The nanobody covers a patch of beta strands, neighbouring helices and the N terminus on its target, the 50S ribosomal protein L7ae-like protein from Bacillota. This surface mixes hydrophobic side chains with charged ones.

Target sequence: MLEGLKTARKVVGIKQSVRAVKEGSALVAYIAQDADRHIAQQLEALCDEKSIKIVRVDTMEELGKACGIEVKAASAVVLKQ

Starting nanobody: EVQLVESGGGVVQPGRSLRLSCAASGFTLSKYFMHWVRQAPGKGLEWIGNIYAPRLTDYNPSLKSLVTISRDDSTNTLYLQMNSLRAEDTAIYYCARERSSNSYRDDFAYWGKGTLVTVSS

The predicted pose of the binder on its target:
């Protein structure tokens, strides 16, 4: 289910994810379940407000790997394009 | 009421291609991950792949070179293109919608009745 994320146009990380959602460029957001709850809740609330689909991923390690990076990721956003 | 109706199945010779359709009503396809799943006689369910957007698709690695999932948002119709069909591709093919917009787990709440594809000489 996450293979498409590797090649998609995306931003990775909470700050970039929040920016993309605020700017209206987000297609879908991916959020790791083991990410810091205060930070993840902020992004979740913004996605709900903007009607952006959220896909929950079990761990930051799994999400980082799905994004094609060598580090953990708390979130990623696939961009409209 | 959510409804999914598959069509395009039938008897086809090995080596041929076939395109299946899934007409959706009661919801907008582009708001959900949509899936294709198949079940060969006497076997379990096998996930084929999904689509959320034209450039956001995912496939079962064992089938990736043989299938393509697409959709037409203007007709609210999902498609499965299958190429180089083999006897082992004989199965009932289902389209399915995820239960919730908030999970990547394959939790399929809505299913079609399926369409039978028989690959036989």
């Amino acid at each position: 289910m996450l293979e498409g994320l590797k090649t998609a146009r995306k931003v990775v990380g909470i700050k970039q994810s929040v920016r993309a959602v605020k700017e209206g460029s987000a297609l879908v957001a991916y959020i790791a379940q083991d990410a810091d709850r205060h930070i993840a809740q902020q992004l979740e609330a913004l996605c709900d407000e903007k009607s952006i689909k959220i896909v929950r991923v079990d761990t930051m390690e799994e999400l980082g790997k799905a994004c094609g990076i060598e580090v953990k990721a708390a979130s990623a956003v696939v961009l409209k394009q | 009421e959510v409804q999914l109706v598959e069509s395009g199945g039938g008897v086809v010779q090995p080596g041929r291609s076939l395109r299946l359709s899934c007409a959706a009503s009661g919801f907008t396809l582009s708001k959900y991950f949509m899936h294709w799943v198949r079940q060969a006689p006497g076997k379990g369910l096998e996930w084929i792949g999904n689509i959320y957007a034209p450039r956001l698709t995912d496939y079962n690695p064992s089938l990736k070179s043989l299938v393509t999932i697409s959709r037409d948002d203007s007709t609210n119709t999902l498609y499965l293109q299958m190429n180089s069909l083999r006897a082992e591709d004989t199965a009932i093919y289902y389209c399915a919608r995820e239960r919730s917009s908030n999970s990547y787990r394959d939790d399929f709440a809505y299913w079609g009745k399926g369409t039978l594809v028989t690959v036989s000489s």

Every structure and outcome here reflects how a computational model sees the interface, and none comes from an experiment. Residues are numbered sequentially along each chain, not by an antibody scheme.

At the start, the binder's F33 in CDR1 rests on target K53 and V55. CDR2 meets the target's N-terminal residues, L27 and K53, while CDR3 forms salt bridges to target K53 and D58. Each round makes one mutation in the current lead, the best nanobody so far, and is judged against it.

## Round 1: S103->Y

What happens when a small CDR3 serine becomes tyrosine?

Result: Predicted affinity is higher, and S103->Y enters the current lead. Serine only grazes target R56, whereas tyrosine lies against target I54 and R56 and hydrogen-bonds to D48. The ring probably helps by covering strand surface while reaching the nearby helix.

Other contacts shift too. Binder S100 and N102 gain backbone hydrogen bonds to target K53 and I54, respectively, and binder Y52 picks up target V28. Binder S101 stops packing against target K53, and binder Y104 leaves target L2 and V57.

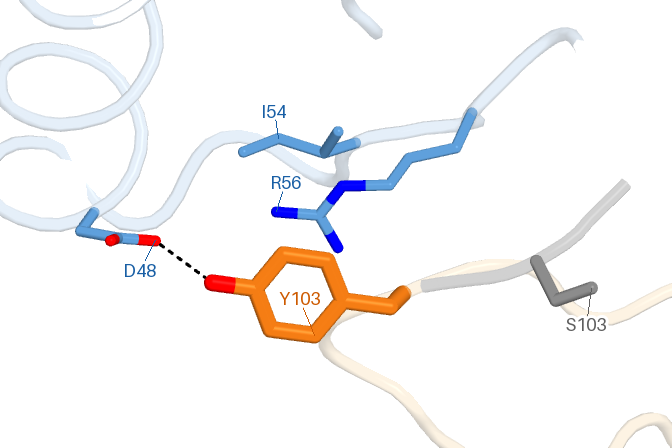
S103->Y beside target D48, I54 and R56, with the old binder laid onto the new pose, the old side chain gray, the new one orange and target residues blue. These views use one predicted model apiece and draw its polar contacts as dashes; only those that persist from model to model count as bonds in the text.

## Round 2: Y104->W

How does a larger ring fare at the next CDR3 position?

Result: Y104->W lowers predicted affinity. The tyrosine rests on target V55 and pairs its backbone with that of target I54. Tryptophan cannot be placed reliably, so a poor fit for its bulk is only a possible explanation.

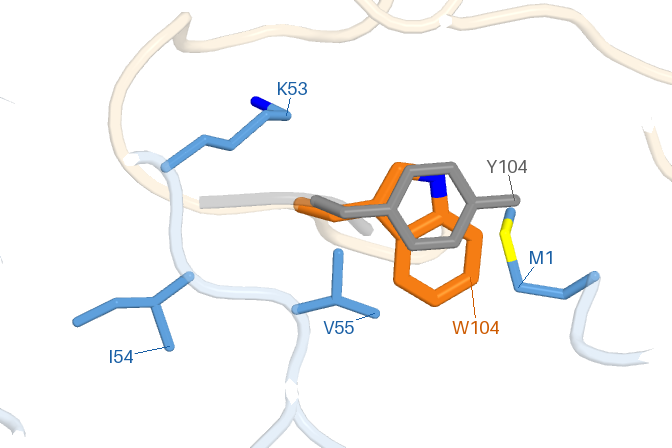
Y104->W with target M1, K53, I54 and V55.

## Round 3: Y104->H

And what about a smaller, more polar ring there?

Result: Predicted affinity is lower with Y104->H. Histidine merely brushes target I54, without tyrosine's backbone pairing or its contact with target V55. Binder S101 also loses a backbone hydrogen bond to target K53, and binder Y103 comes off target I54, suggesting that Y104 helps seat the whole loop.

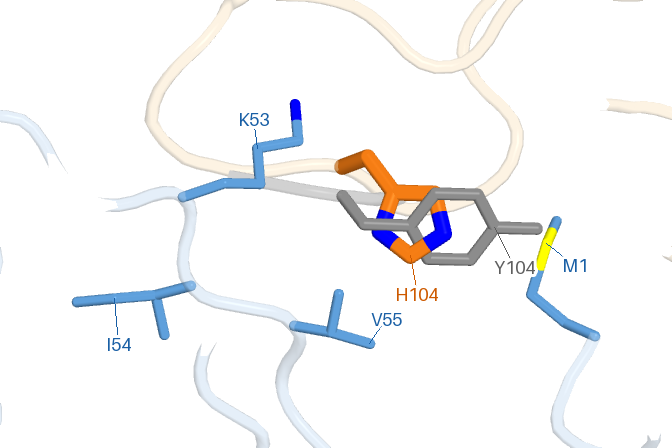
Y104->H near target M1, K53, I54 and V55.

## Round 4: D58->T

What does exchanging a CDR2 aspartate for neutral threonine do?

Result: The D58->T variant has lower predicted affinity. Both side chains touch target M1 and E3, but aspartate hydrogen-bonds to the backbone of target L2 and E3, while threonine bonds to that of M1. A carboxylate plausibly suits the exposed amide groups at the start of a helix better than a hydroxyl does.

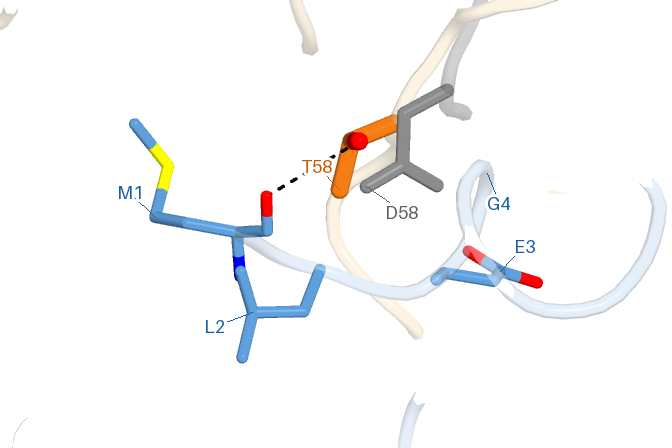
Binder D58->T beside target M1, L2, E3 and G4.

## Round 5: Y103->E

How does glutamate compare with the tyrosine introduced in CDR3?

Result: Y103->E leaves predicted affinity about the same, and the current lead keeps tyrosine. Glutamate gives up the hydrogen bond to target D48 and the packing against I54, but stays against target R56 and forms a salt bridge with it. The charge pair appears to offset the losses.

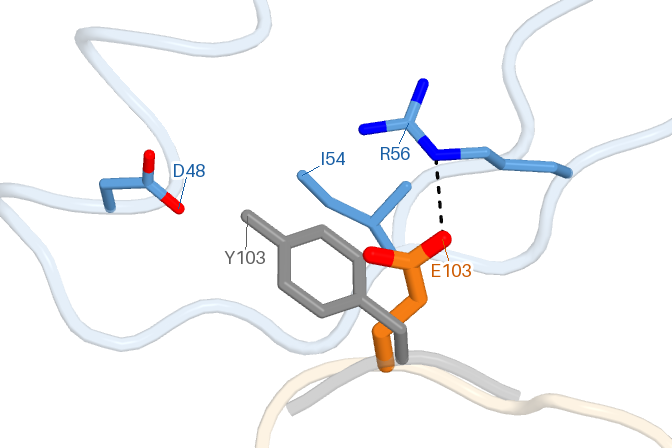
Y103->E with target D48, I54 and R56.

## Round 6: L56->N

What if a CDR2 leucine becomes a polar residue of similar size?

Result: Predicted affinity is far lower after L56->N. Leucine sits against target G4, where the lack of a side chain lets a hydrophobic group approach the helix closely. Asparagine has no dependable modelled position, but burying its amide without hydrogen-bond partners would probably be costly.

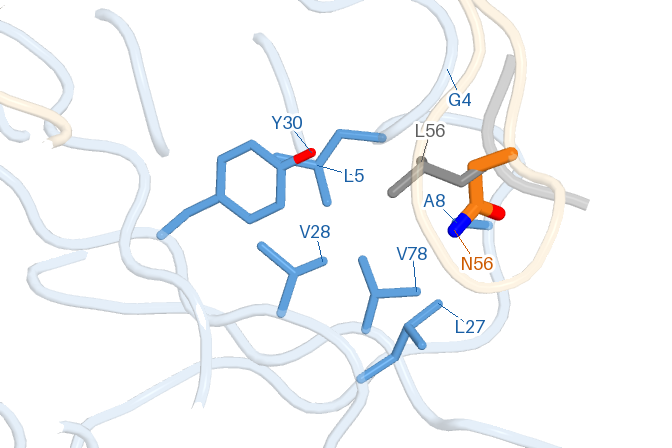
L56->N laid onto the earlier design's pose, with target residues including G4, L5, A8 and L27.

## Round 7: Y52->W

What comes of enlarging the CDR2 tyrosine to tryptophan?

Result: Y52->W sharply lowers predicted affinity. The tyrosine nestles against target L27, V28 and K53, whose hydrocarbon portions suit an aromatic ring. The variant's placement is uncertain, and the broader indole may simply not fit.

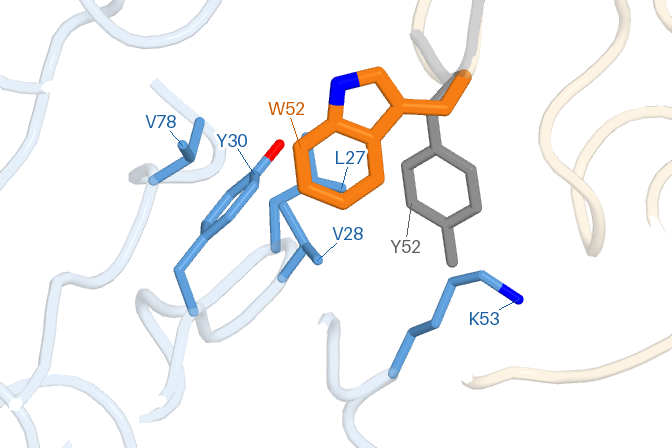
Y52->W superimposed on the earlier design's pose, with target L27, V28, Y30, K53 and V78.

## Round 8: Y32->W

How does the same exchange play out in CDR1?

Result: With Y32->W, predicted affinity is lower. Tyrosine makes only glancing contact with target K53, and tryptophan makes no lasting contact at all. So small a change in contacts does not explain the drop.

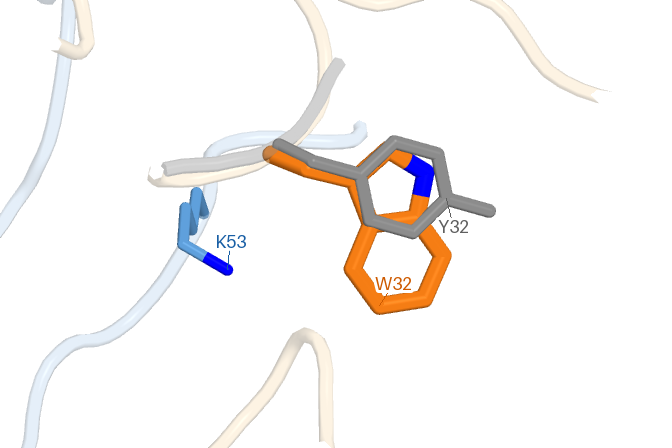
Y32->W near target K53.

## Round 9: R55->K

Does it matter which positive residue occupies position 55 of CDR2?

Result: Predicted affinity is essentially unchanged by R55->K, so arginine stays. Neither side chain engages the target consistently, which fits a swap that preserves charge and has little effect.

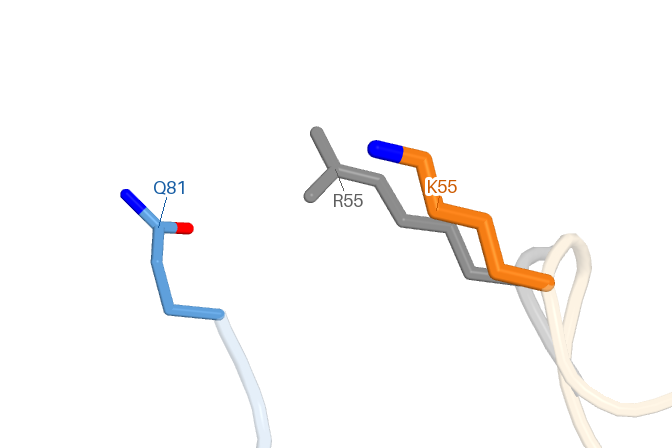
R55->K near target Q81.

## Round 10: S100->R

What follows from putting a long, charged side chain at position 100 of CDR3?

Result: S100->R gives lower predicted affinity. The serine's backbone hydrogen bond to target K53 disappears, and arginine finds no stable partner. Backbone bonds from binder S101 to target K53, and from binder N102 and Y104 to target I54, go as well.

Binder Y104 instead touches target L2 and D58 and hydrogen-bonds to target E62. The loop seems to slip off the strand, and its new contacts apparently fail to compensate.

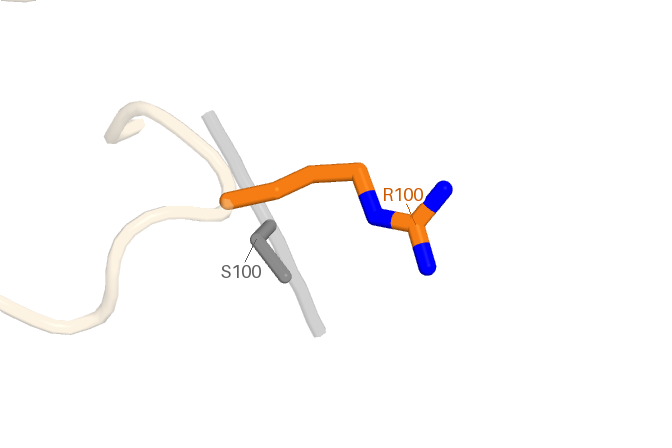
S100->R, with no target residue close enough to be drawn.

## Round 11: Y103->D

How does aspartate, one carbon shorter than glutamate, do at position 103?

Result: Predicted affinity is much lower for Y103->D. Tyrosine spans target D48, I54 and R56, while aspartate yields no trustworthy arrangement. Since glutamate is tolerated, negative charge alone is an unlikely cause. The shorter acid may fail to reach target R56 while still sitting near the like charge of D48.

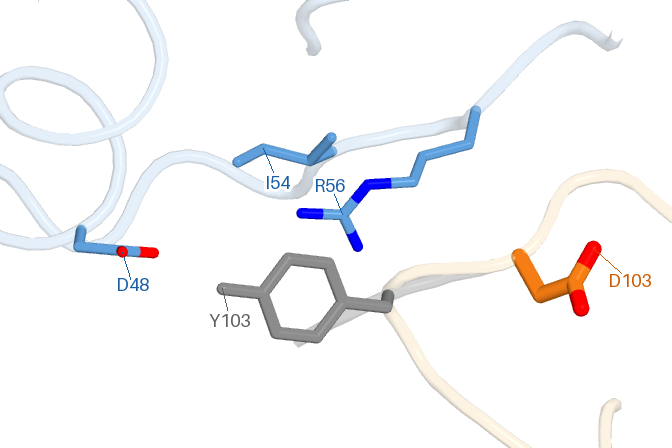
Y103->D laid onto the earlier design's pose, beside target D48, I54 and R56.

## Round 12: Y52->E

What is the effect of an acid in place of the CDR2 tyrosine?

Result: Y52->E makes predicted affinity far lower. It removes the ring that covers target L27, V28 and K53, and the variant's binding geometry is unresolved. Glutamate could in principle pair with the lysine, but its charge is probably a poor match for the leucine and valine.

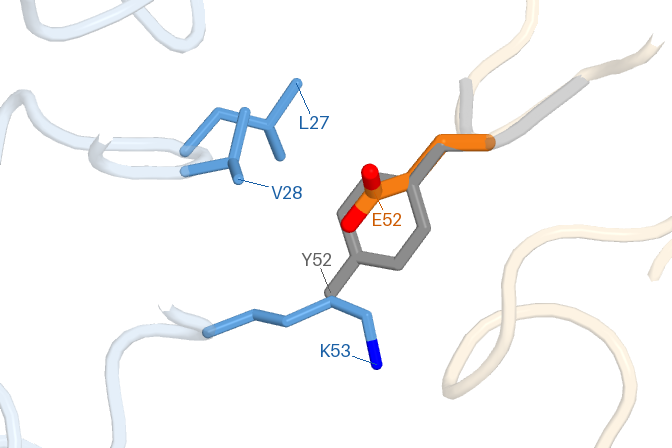
Y52->E placed on the earlier design's pose, with target L27, V28 and K53.

## Round 13: Y52->V

What about a compact hydrophobic residue at that position?

Result: Here too, with Y52->V, predicted affinity is much lower. No reliable placement emerges. Valine is probably too short to span target L27, V28 and K53 as tyrosine does, which suggests that hydrophobicity alone is insufficient.

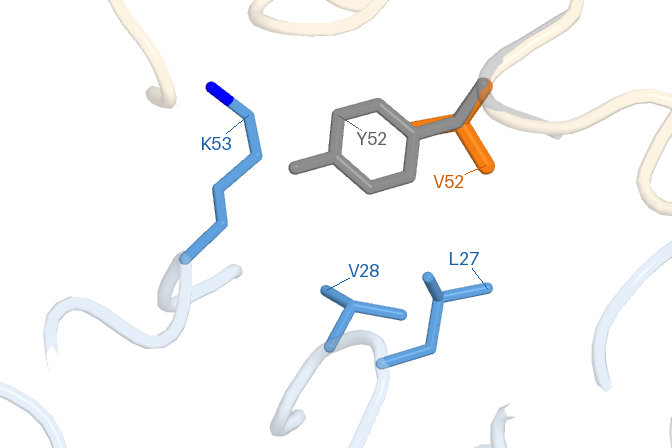
Y52->V overlaid on the earlier design's pose, with target L27, V28 and K53.

## Round 14: N102->Q

What does lengthening a CDR3 amide side chain do?

Result: Predicted affinity holds about level with N102->Q, and the mutation is not kept. Glutamine preserves asparagine's backbone pairing with target I54 and adds a hydrogen bond to the backbone of target I52. That bond may gain little over the bonds to water it replaces.

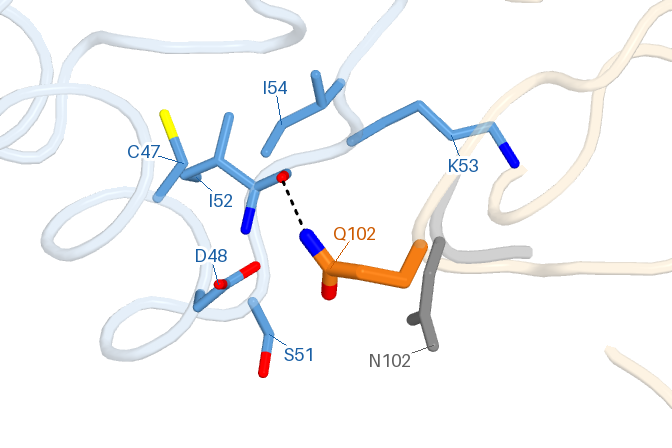
N102->Q among target C47, D48, S51, I52, K53 and I54.

## Round 15: Y52->H

How does histidine, another flat ring, compare with the CDR2 tyrosine?

Result: Y52->H leaves predicted affinity far lower. Tyrosine's fit against target L27, V28 and K53 gives way to an uncertain arrangement. Together with the tryptophan, glutamate and valine variants, this suggests a site sensitive to both ring shape and polarity.

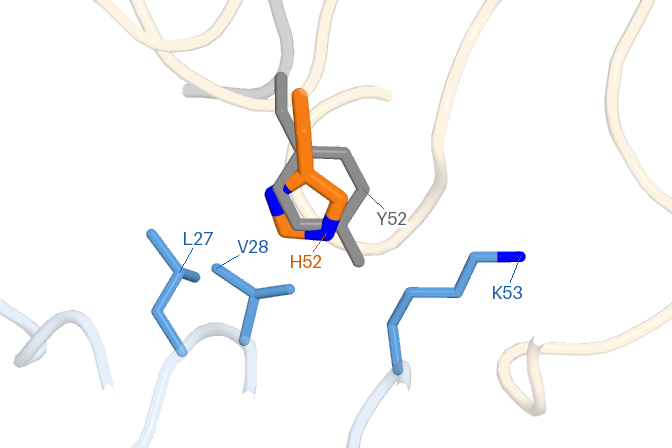
Y52->H beside target L27, V28 and K53.

## Round 16: N102->R

What happens when position 102 of CDR3 carries a positive charge?

Result: N102->R brings higher predicted affinity and joins S103->Y in the current lead. Arginine retains the backbone pairing with target I54 and, like glutamine, bonds to the backbone of target I52. It also lies against target D48 and forms a salt bridge with it. Glutamine lacks this interaction, making it the likely source of the gain.

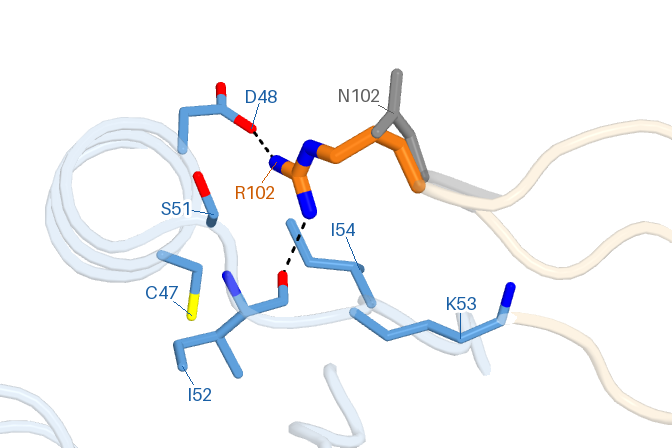
N102->R among target C47, D48, S51, I52, K53 and I54.

## Round 17: R55->Y

What if an aromatic ring replaces the arginine in CDR2?

Result: Predicted affinity is far higher, and R55->Y is carried forward. Arginine only skims target Q81, whereas tyrosine settles against target L27, K80 and Q81 and hydrogen-bonds to the Q81 backbone. Target M1 loses a backbone hydrogen bond with binder D58 and its packing with binder Y104. The ring appears to more than repay this by covering surface that neither arginine nor lysine holds.

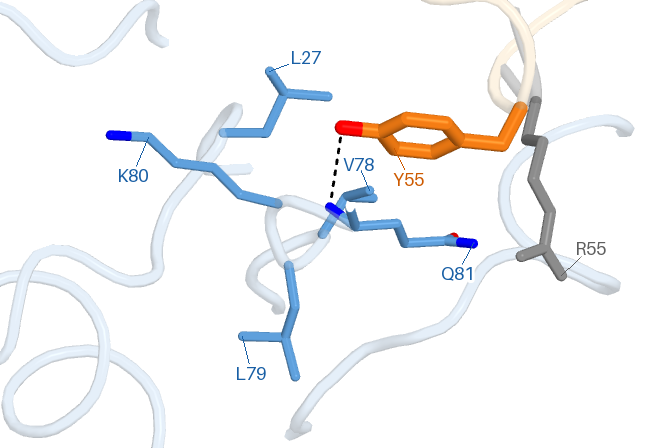
R55->Y with target L27, V78, L79, K80 and Q81.

## What does this target want from a binder?

The best design combines R55->Y, N102->R and S103->Y. Its predicted affinity is far higher than that of the starting nanobody, and its interface is modelled with confidence.

Final nanobody: EVQLVESGGGVVQPGRSLRLSCAASGFTLSKYFMHWVRQAPGKGLEWIGNIYAPYLTDYNPSLKSLVTISRDDSTNTLYLQMNSLRAEDTAIYYCARERSSRYYRDDFAYWGKGTLVTVSS

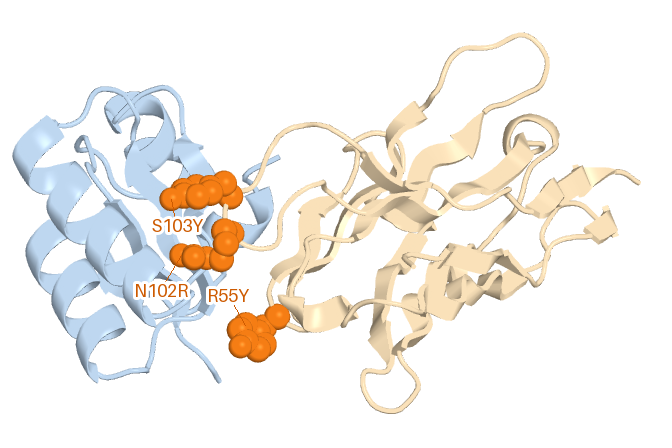
The whole final complex, with the target pale blue, the binder pale orange and the side chains that differ from the start as orange spheres.

In CDR2, the predictions favor tyrosines at 52 and 55 around target L27, leucine at 56 against target G4, and aspartate at 58 facing the target's N-terminal backbone. In CDR3, they favor a loop whose backbone bonds along target K53 and I54, with serine at 100 and tyrosine at 104. Arginine at 102 complements target D48, and position 103 takes a side chain long enough to engage target R56, either tyrosine or glutamate.

Binder F33 and E98 also hold target K53, while framework W47 and K64 meet target M1 and E3, respectively, though no mutation tests their importance.

The predictions weigh most heavily against replacing binder Y52, putting asparagine at 56 or putting aspartate at 103. They also disfavor tryptophan at 32 or 104, threonine at 58, and mutations that loosen CDR3 from the target strand, such as arginine at 100 or histidine at 104.